The target was ribosome maturation factor RimP from Gemmatimonadota, a protein that helps assemble the small ribosomal subunit. Its binding site was an exposed strand edge, flanked by a helix and loops.

Target sequence: MPLDPLLDAIRTQVAELGFELADLRRVGTEQRPILQVRIDRPDSRPGHGVTADDCGTVSRSLERYLETAGLVGPRYVLEVSSPGIERPLRWPEHWRRFVGHQARIRSPALPGHPVVDIVAVPDDAHVIVRLPDGSETGLELARIREAMLAVDWKRTVKAEGKRDGRKQGG

Starting minibinder, 78 residues: RERIIVIALLDEQGESVAFAFVKVESDAEALAALRRLKREFGPKSKARLFEPLNLPPGDSIEIREDDPRFRFLAAIDD

Predicted starting complex, target first:
Amino acid sequence: MPLDPLLDAIRTQVAELGFELADLRRVGTEQRPILQVRIDRPDSRPGHGVTADDCGTVSRSLERYLETAGLVGPRYVLEVSSPGIERPLRWPEHWRRFVGHQARIRSPALPGHPVVDIVAVPDDAHVIVRLPDGSETGLELARIREAMLAVDWKRTVKAEGKRDGRKQGG
Amino acid sequence: RERIIVIALLDEQGESVAFAFVKVESDAEALAALRRLKREFGPKSKARLFEPLNLPPGDSIEIREDDPRFRFLAAIDD
Repeated sequence: MPLDPLLDAIRTQVAELGFELADLRRVGTEQRPILQVRIDRPDSRPGHGVTADDCGTVSRSLERYLETAGLVGPRYVLEVSSPGIERPLRWPEHWRRFVGHQARIRSPALPGHPVVDIVAVPDDAHVIVRLPDGSETGLELARIREAMLAVDWKRTVKAEGKRDGRKQGG
Repeated sequence: RERIIVIALLDEQGESVAFAFVKVESDAEALAALRRLKREFGPKSKARLFEPLNLPPGDSIEIREDDPRFRFLAAIDD
């Protein structure tokens, strides 16, 4: 099945459970594809993110839905996880959510892999970014090869002493 | 024959930074998932493989190796 109809179905199911779809990829082999579903919370922030229970809830619901709807073959692996340290920016709603943050972008319209400020999302096909030289430019989302939220994870590690985060257990 | 495994991804200090629930059909698939996720999270990450024994609804407590809700199966530290 093409990824677009599957994407719409999974995004809807994830949203009904109160989560955001952060990424969807198909990897593995033709005979045993791995469907990687990355979820996030709409209000996530450092120290307040997706838990194991969240992933389990989404996994059980998606498994039931996908099997009933017949959207995937009989021999797939479902993987549901949190987005990781470097959160992907794939779709217009991701870019809208993170206006005012920085992203690392790989695009044929830009040299290298610059870290840019996300300035605005004027429509579902474009994002306005500010480059390191201070200039602003519009990018077509469809031509962005890869983008990830530029999170200062080294500052997160330095704050491992008793901040308000919920990572001290486990 | 399918089962659910849980993989916890840890930073180099041992703090949980991500979780994955993966439906697998064999031990080989579970270990492959463990290795794949470890690799995706980077060389300084650590990974732990669990099998849920009894997962109460709505419980979001941490997963330790001695957690009675899970059976610890494997670890990759480096």

Every structure and every effect on binding here was a computed judgment of a modelled interface, not a measurement.

The binder's second strand paired with the target's edge, its Phe19, Phe21 and Lys23 making backbone hydrogen bonds to target Ser82, Val80 and Leu78. Its first helix added salt bridges. Each mutant was built on and compared with the baseline, the best design so far.

Introducing Ile4 to Val and Ser60 to Pro was predicted to leave binding about the same, and neither was kept. Binder position 4, in the first strand, had no steady contact either way. In a loop, Ser60 had made a backbone hydrogen bond to target Asp53, whereas proline only grazed target Thr51, suggesting that the bond was dispensable.

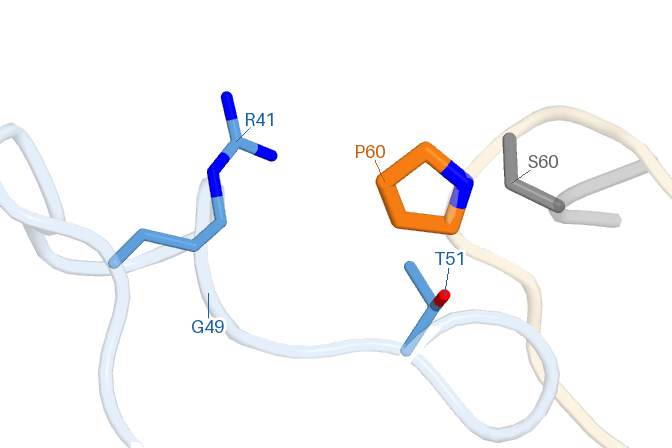
Ser60 to Pro near target Arg41, Gly49 and Thr51, with the old binder laid onto the new pose (old side chain gray, new orange, target residues blue). These views use one predicted model apiece and draw its polar contacts as dashes; the discussion ignores those that don't recur across predictions.

Taken alone, the Arg36 to Gln mutant was expected to bind less tightly than the baseline. From the first helix, the arginine had rested against target Ile34 and formed a salt bridge with target Glu79. Neutral glutamine cannot supply that charge, a plausible cause, although the mutant could not be placed reliably.

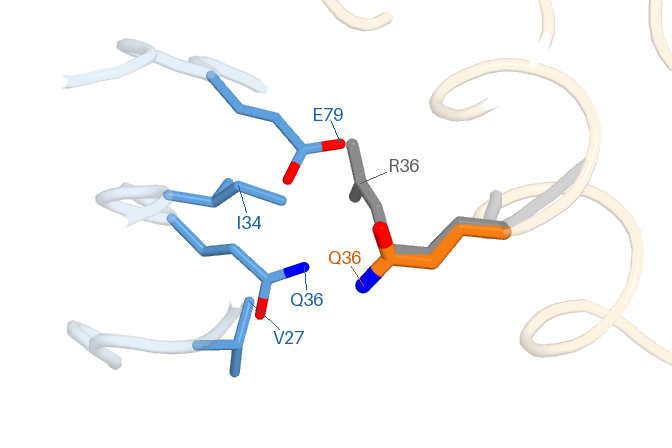
Arg36 to Gln, laid onto the earlier pose, near target Ile34, Gln36 and Glu79.

For Glu62 to Leu with Asp66 to Lys, predicted affinity diminished. Neither loop residue had held a steady target contact, and the mutant's pose was uncertain, so the contacts did not explain the loss.

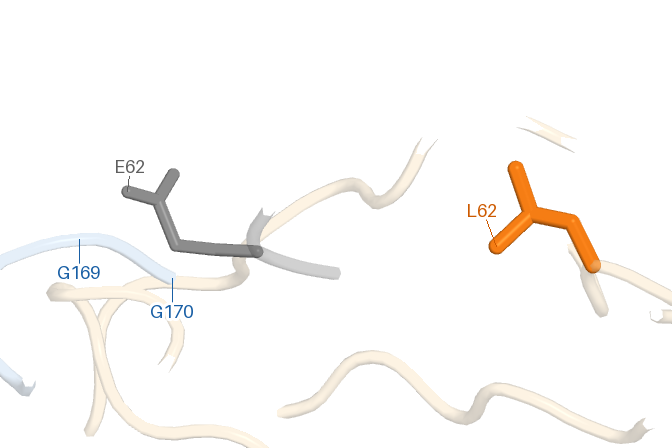
Glu62 to Leu, laid onto the earlier pose, with target Gly169 and Gly170.

Introducing Arg36 to Leu and Phe41 to Leu lowered predicted binding. The helix gave up both the charge that met target Glu79 and the ring that lay on target Gly84, and no dependable pose emerged. This again suggested a role for Arg36, though either mutation could have contributed.

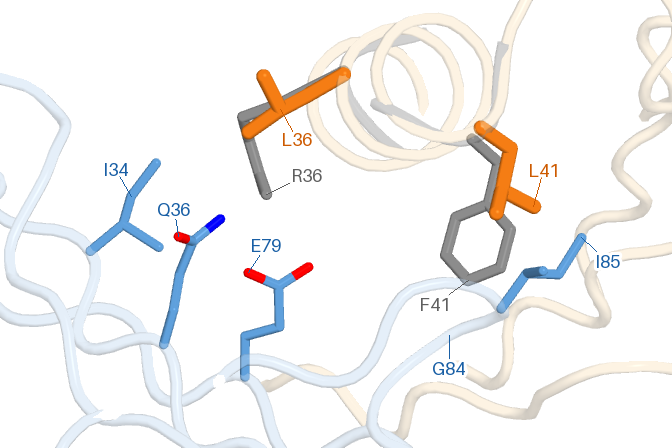
Arg36 to Leu and Phe41 to Leu, laid onto the earlier pose, near target Ile34, Glu79 and Gly84.

The mutant combining Ile63 to Lys and Arg64 to Tyr was expected to bind about as tightly as the baseline, which remained the starting design. Binder position 63 lost its faint contact with target Ala52 while the new tyrosine settled against that residue, perhaps an even trade.

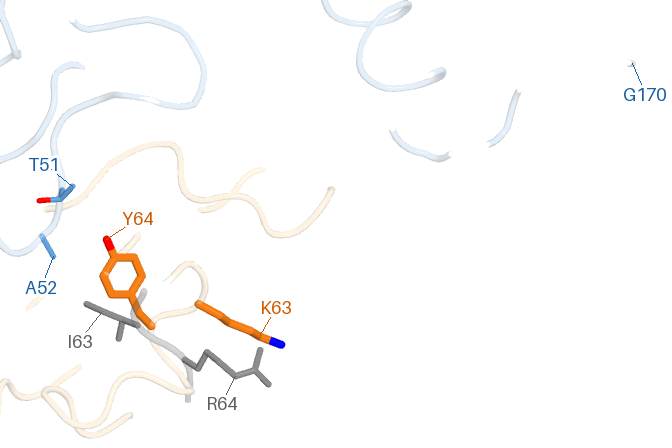
Ile63 to Lys and Arg64 to Tyr near target Thr51 and Ala52.

For Glu15 to Arg with Ile61 to Tyr, predicted affinity improved greatly, and this mutant became the baseline. Binder loop position 15 had no steady contact before or after, and position 61 merely went from brushing target Asp53 to brushing target Gly47. Binder Phe21 also exchanged target Ala52 for Ser59. These small shifts neither explained so large a gain nor showed which mutation caused it.

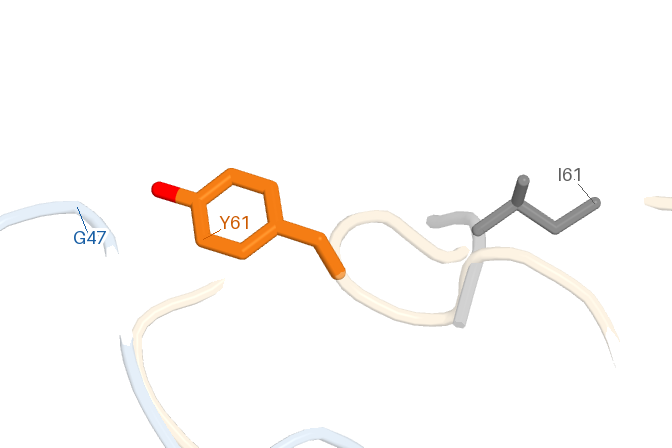
Ile61 to Tyr near target Gly47, with the old binder laid onto the new pose.

Introducing Lys23 to Thr and Gly58 to Arg was predicted to weaken binding. The pose shifted, and the binder's second strand lost its salt bridge to target Glu63 and its backbone hydrogen bond to target Leu78. Binder position 58 only skimmed target Asp53 in either form, so disturbed strand pairing was a plausible explanation.

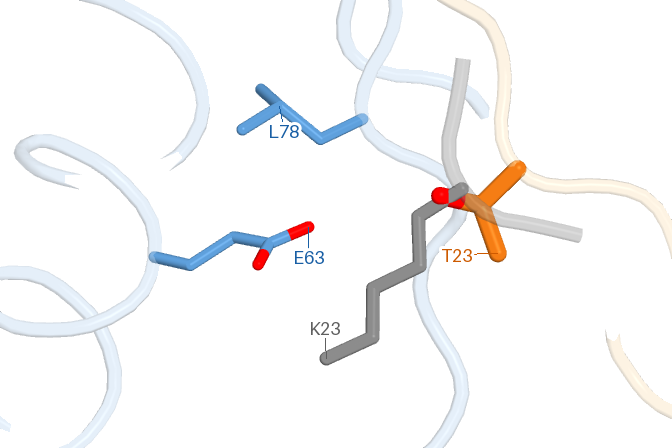
Lys23 to Thr beside target Glu63 and Leu78.

Taken alone, the Ala18 to Gly mutant was expected to bind more tightly, and it became the baseline. This second-strand alanine had lightly touched target Ser82 and Gly84, while glycine grazed only Ser82. With no contact gained, one possibility was that glycine's backbone freedom eased the strand's fit.

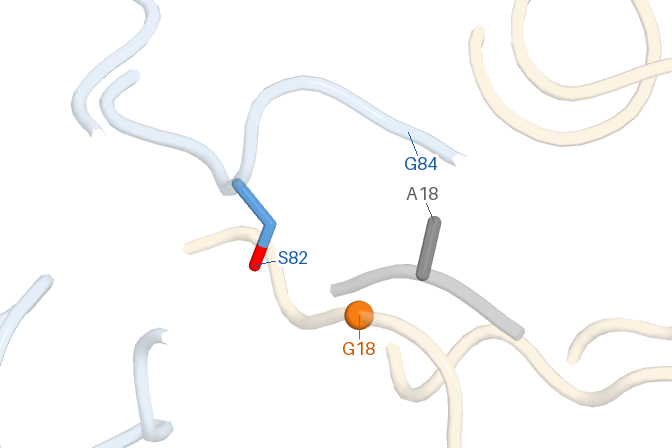
Ala18 to Gly beside target Ser82 and Gly84.

For Glu29 to Asp with Tyr61 to Leu, predicted affinity fell sharply. Aspartate, one carbon shorter than glutamate, lost the first helix's salt bridge to target Arg32. Leucine still lay against target Thr51, as the tyrosine did in this baseline, but lacked its ring and hydroxyl. Either loss could have mattered.

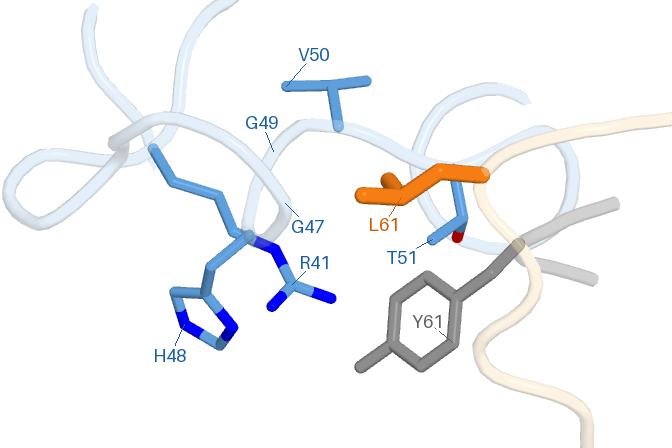
Tyr61 to Leu near target Arg41 and the loop from Gly47 to Thr51.

Introducing Val17 to Leu and Ser60 to Gln lowered computed binding. Valine had nestled against target Ile85, whereas leucine only brushed target Ser82. Binder position 60 kept the same faint contacts, hinting that the compact, strand-favoring valine was the greater loss.

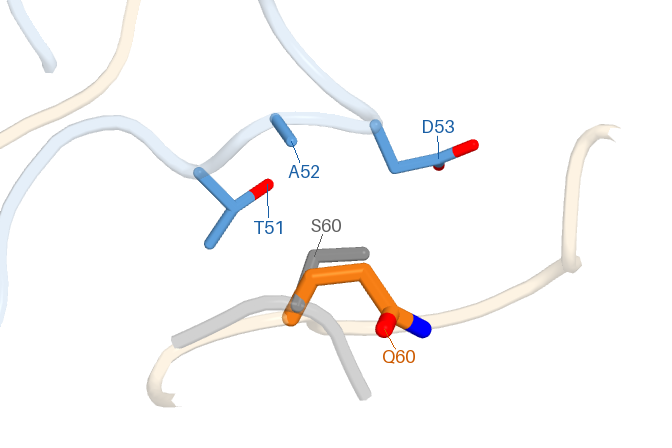
Ser60 to Gln near target Thr51, Ala52 and Asp53.

The mutant pairing Val22 to Phe with Tyr61 to Ala was expected to bind less tightly than the baseline. Phenylalanine kept valine's contact with target Glu79, but neighboring binder Lys23 lost its backbone bond to target Leu78, and alanine scarcely reached target Thr51. Crowding in the strand, poorer loop packing or both may have been responsible.

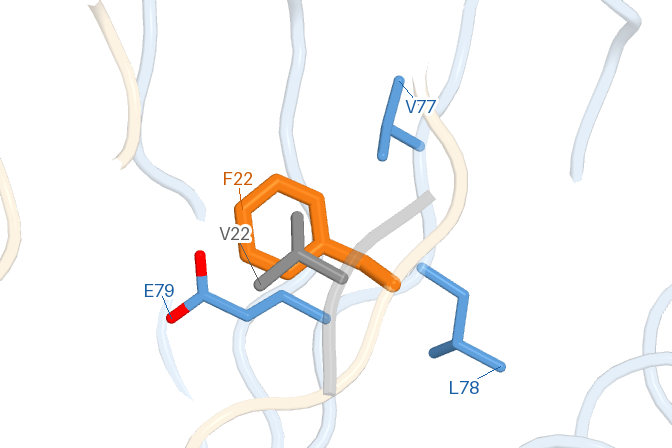
Val22 to Phe beside target Val77, Leu78 and Glu79.

For Phe41 to Val with Tyr61 to Gln, modelled affinity declined. Valine met target Ile85 in place of Ser82 and Gly84. Glutamine left target Thr51 for Gly47 and His48, and hydrogen-bonded to the backbone of target Gly49. These contacts apparently did not make up for the missing aromatic rings and the backbone bond to target Leu78, which was lost again.

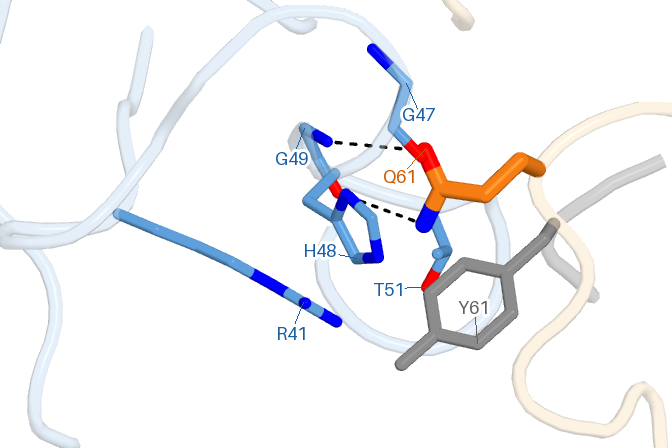
Tyr61 to Gln near target Gly47, His48, Gly49 and Thr51.

Introducing Ile4 to Arg and Ser45 to Ile raised predicted binding, and both entered the baseline. Neither original residue had steadily touched the target. Now arginine reached from the first strand to form a salt bridge with target Glu63, and the loop isoleucine made hydrophobic contact with target Ile85. Each suited its partner chemically, but their contributions were not separated.

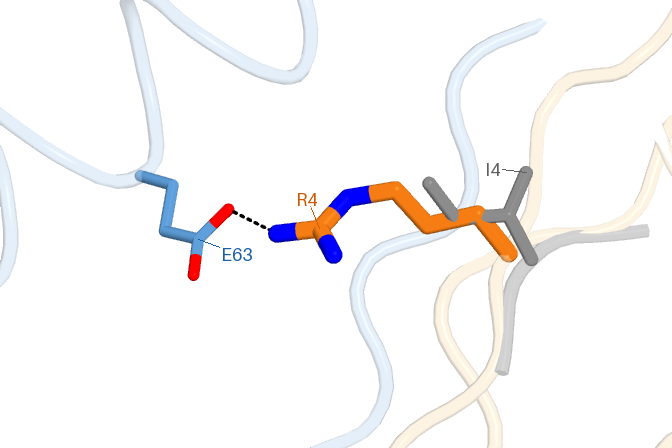
Ile4 to Arg with target Glu63.

The mutant carrying Lys23 to Gly and Ile63 to Val was expected to bind about as tightly as the baseline, and was not kept. Valine gave up a faint touch on target Ala52. Glycine lost the salt bridge to target Glu63 but, unlike the earlier threonine, preserved the backbone bond to target Leu78. Pairing may have mattered more than the lysine side chain, at least with binder Arg4 present and a new salt bridge between binder Asp59 and target Arg41.

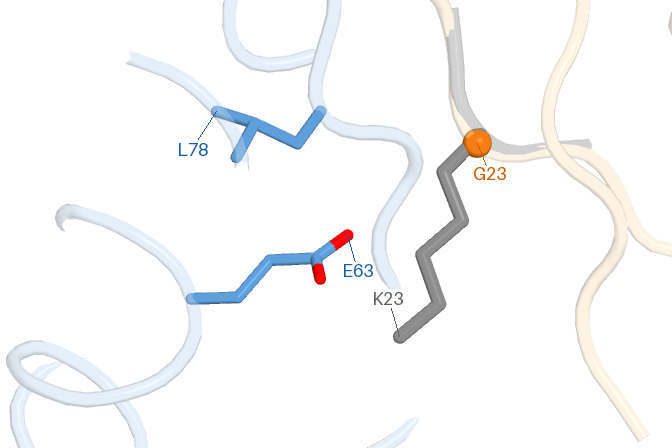
Lys23 to Gly beside target Glu63 and Leu78.

For Phe21 to Glu with Ser60 to Thr, predicted affinity was roughly retained, and the baseline stood. Glutamate preserved the packing against target Cys55, Gly56 and Ser59 and the backbone bond to target Val80. Threonine kept serine's hydrogen bond to target Asp53 and added backbone bonds with target Ala52 and Asp53, which might have masked a cost of removing the ring.

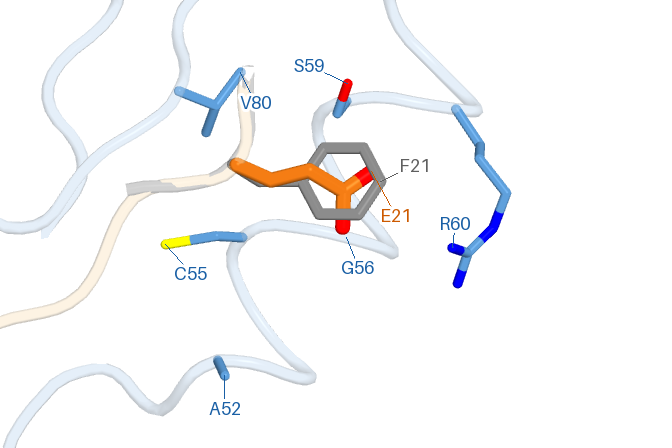
Phe21 to Glu near target Cys55, Gly56, Ser59 and Val80.

The best design overall carried Ile4 to Arg, Glu15 to Arg, Ala18 to Gly, Ser45 to Ile and Ile61 to Tyr. Its interface was modelled with confidence, and its predicted binding was far better than the start's.

Final sequence: RERRIVIALLDEQGRSVGFAFVKVESDAEALAALRRLKREFGPKIKARLFEPLNLPPGDSYEIREDDPRFRFLAAIDD

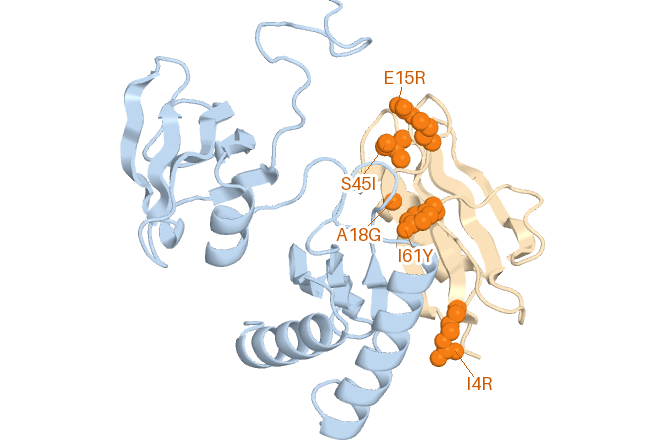
The final complex, with the target pale blue, the binder pale orange and side chains that differ from the start as orange spheres.

The predictions favored a binder whose positions 19, 21 and 23 stayed paired with the target's strand edge, with glycine at 18 and probably compact valines at 17 and 22. Around that strand they favored long, complementary charges: binder Arg36 for target Glu79 and, on evidence from paired mutations, binder Glu29 for target Arg32 and binder Arg4 for target Glu63. The preferred combinations also had hydrophobic Ile45 against target Ile85, aromatic rings at binder positions 41 and 61, and arginine at 15, whose role stayed unclear. The changes to avoid were those that accompanied weaker predicted binding: neutralizing binder position 36, shortening 29, removing the ring at 41 or 61, and breaking the backbone bond to target Leu78.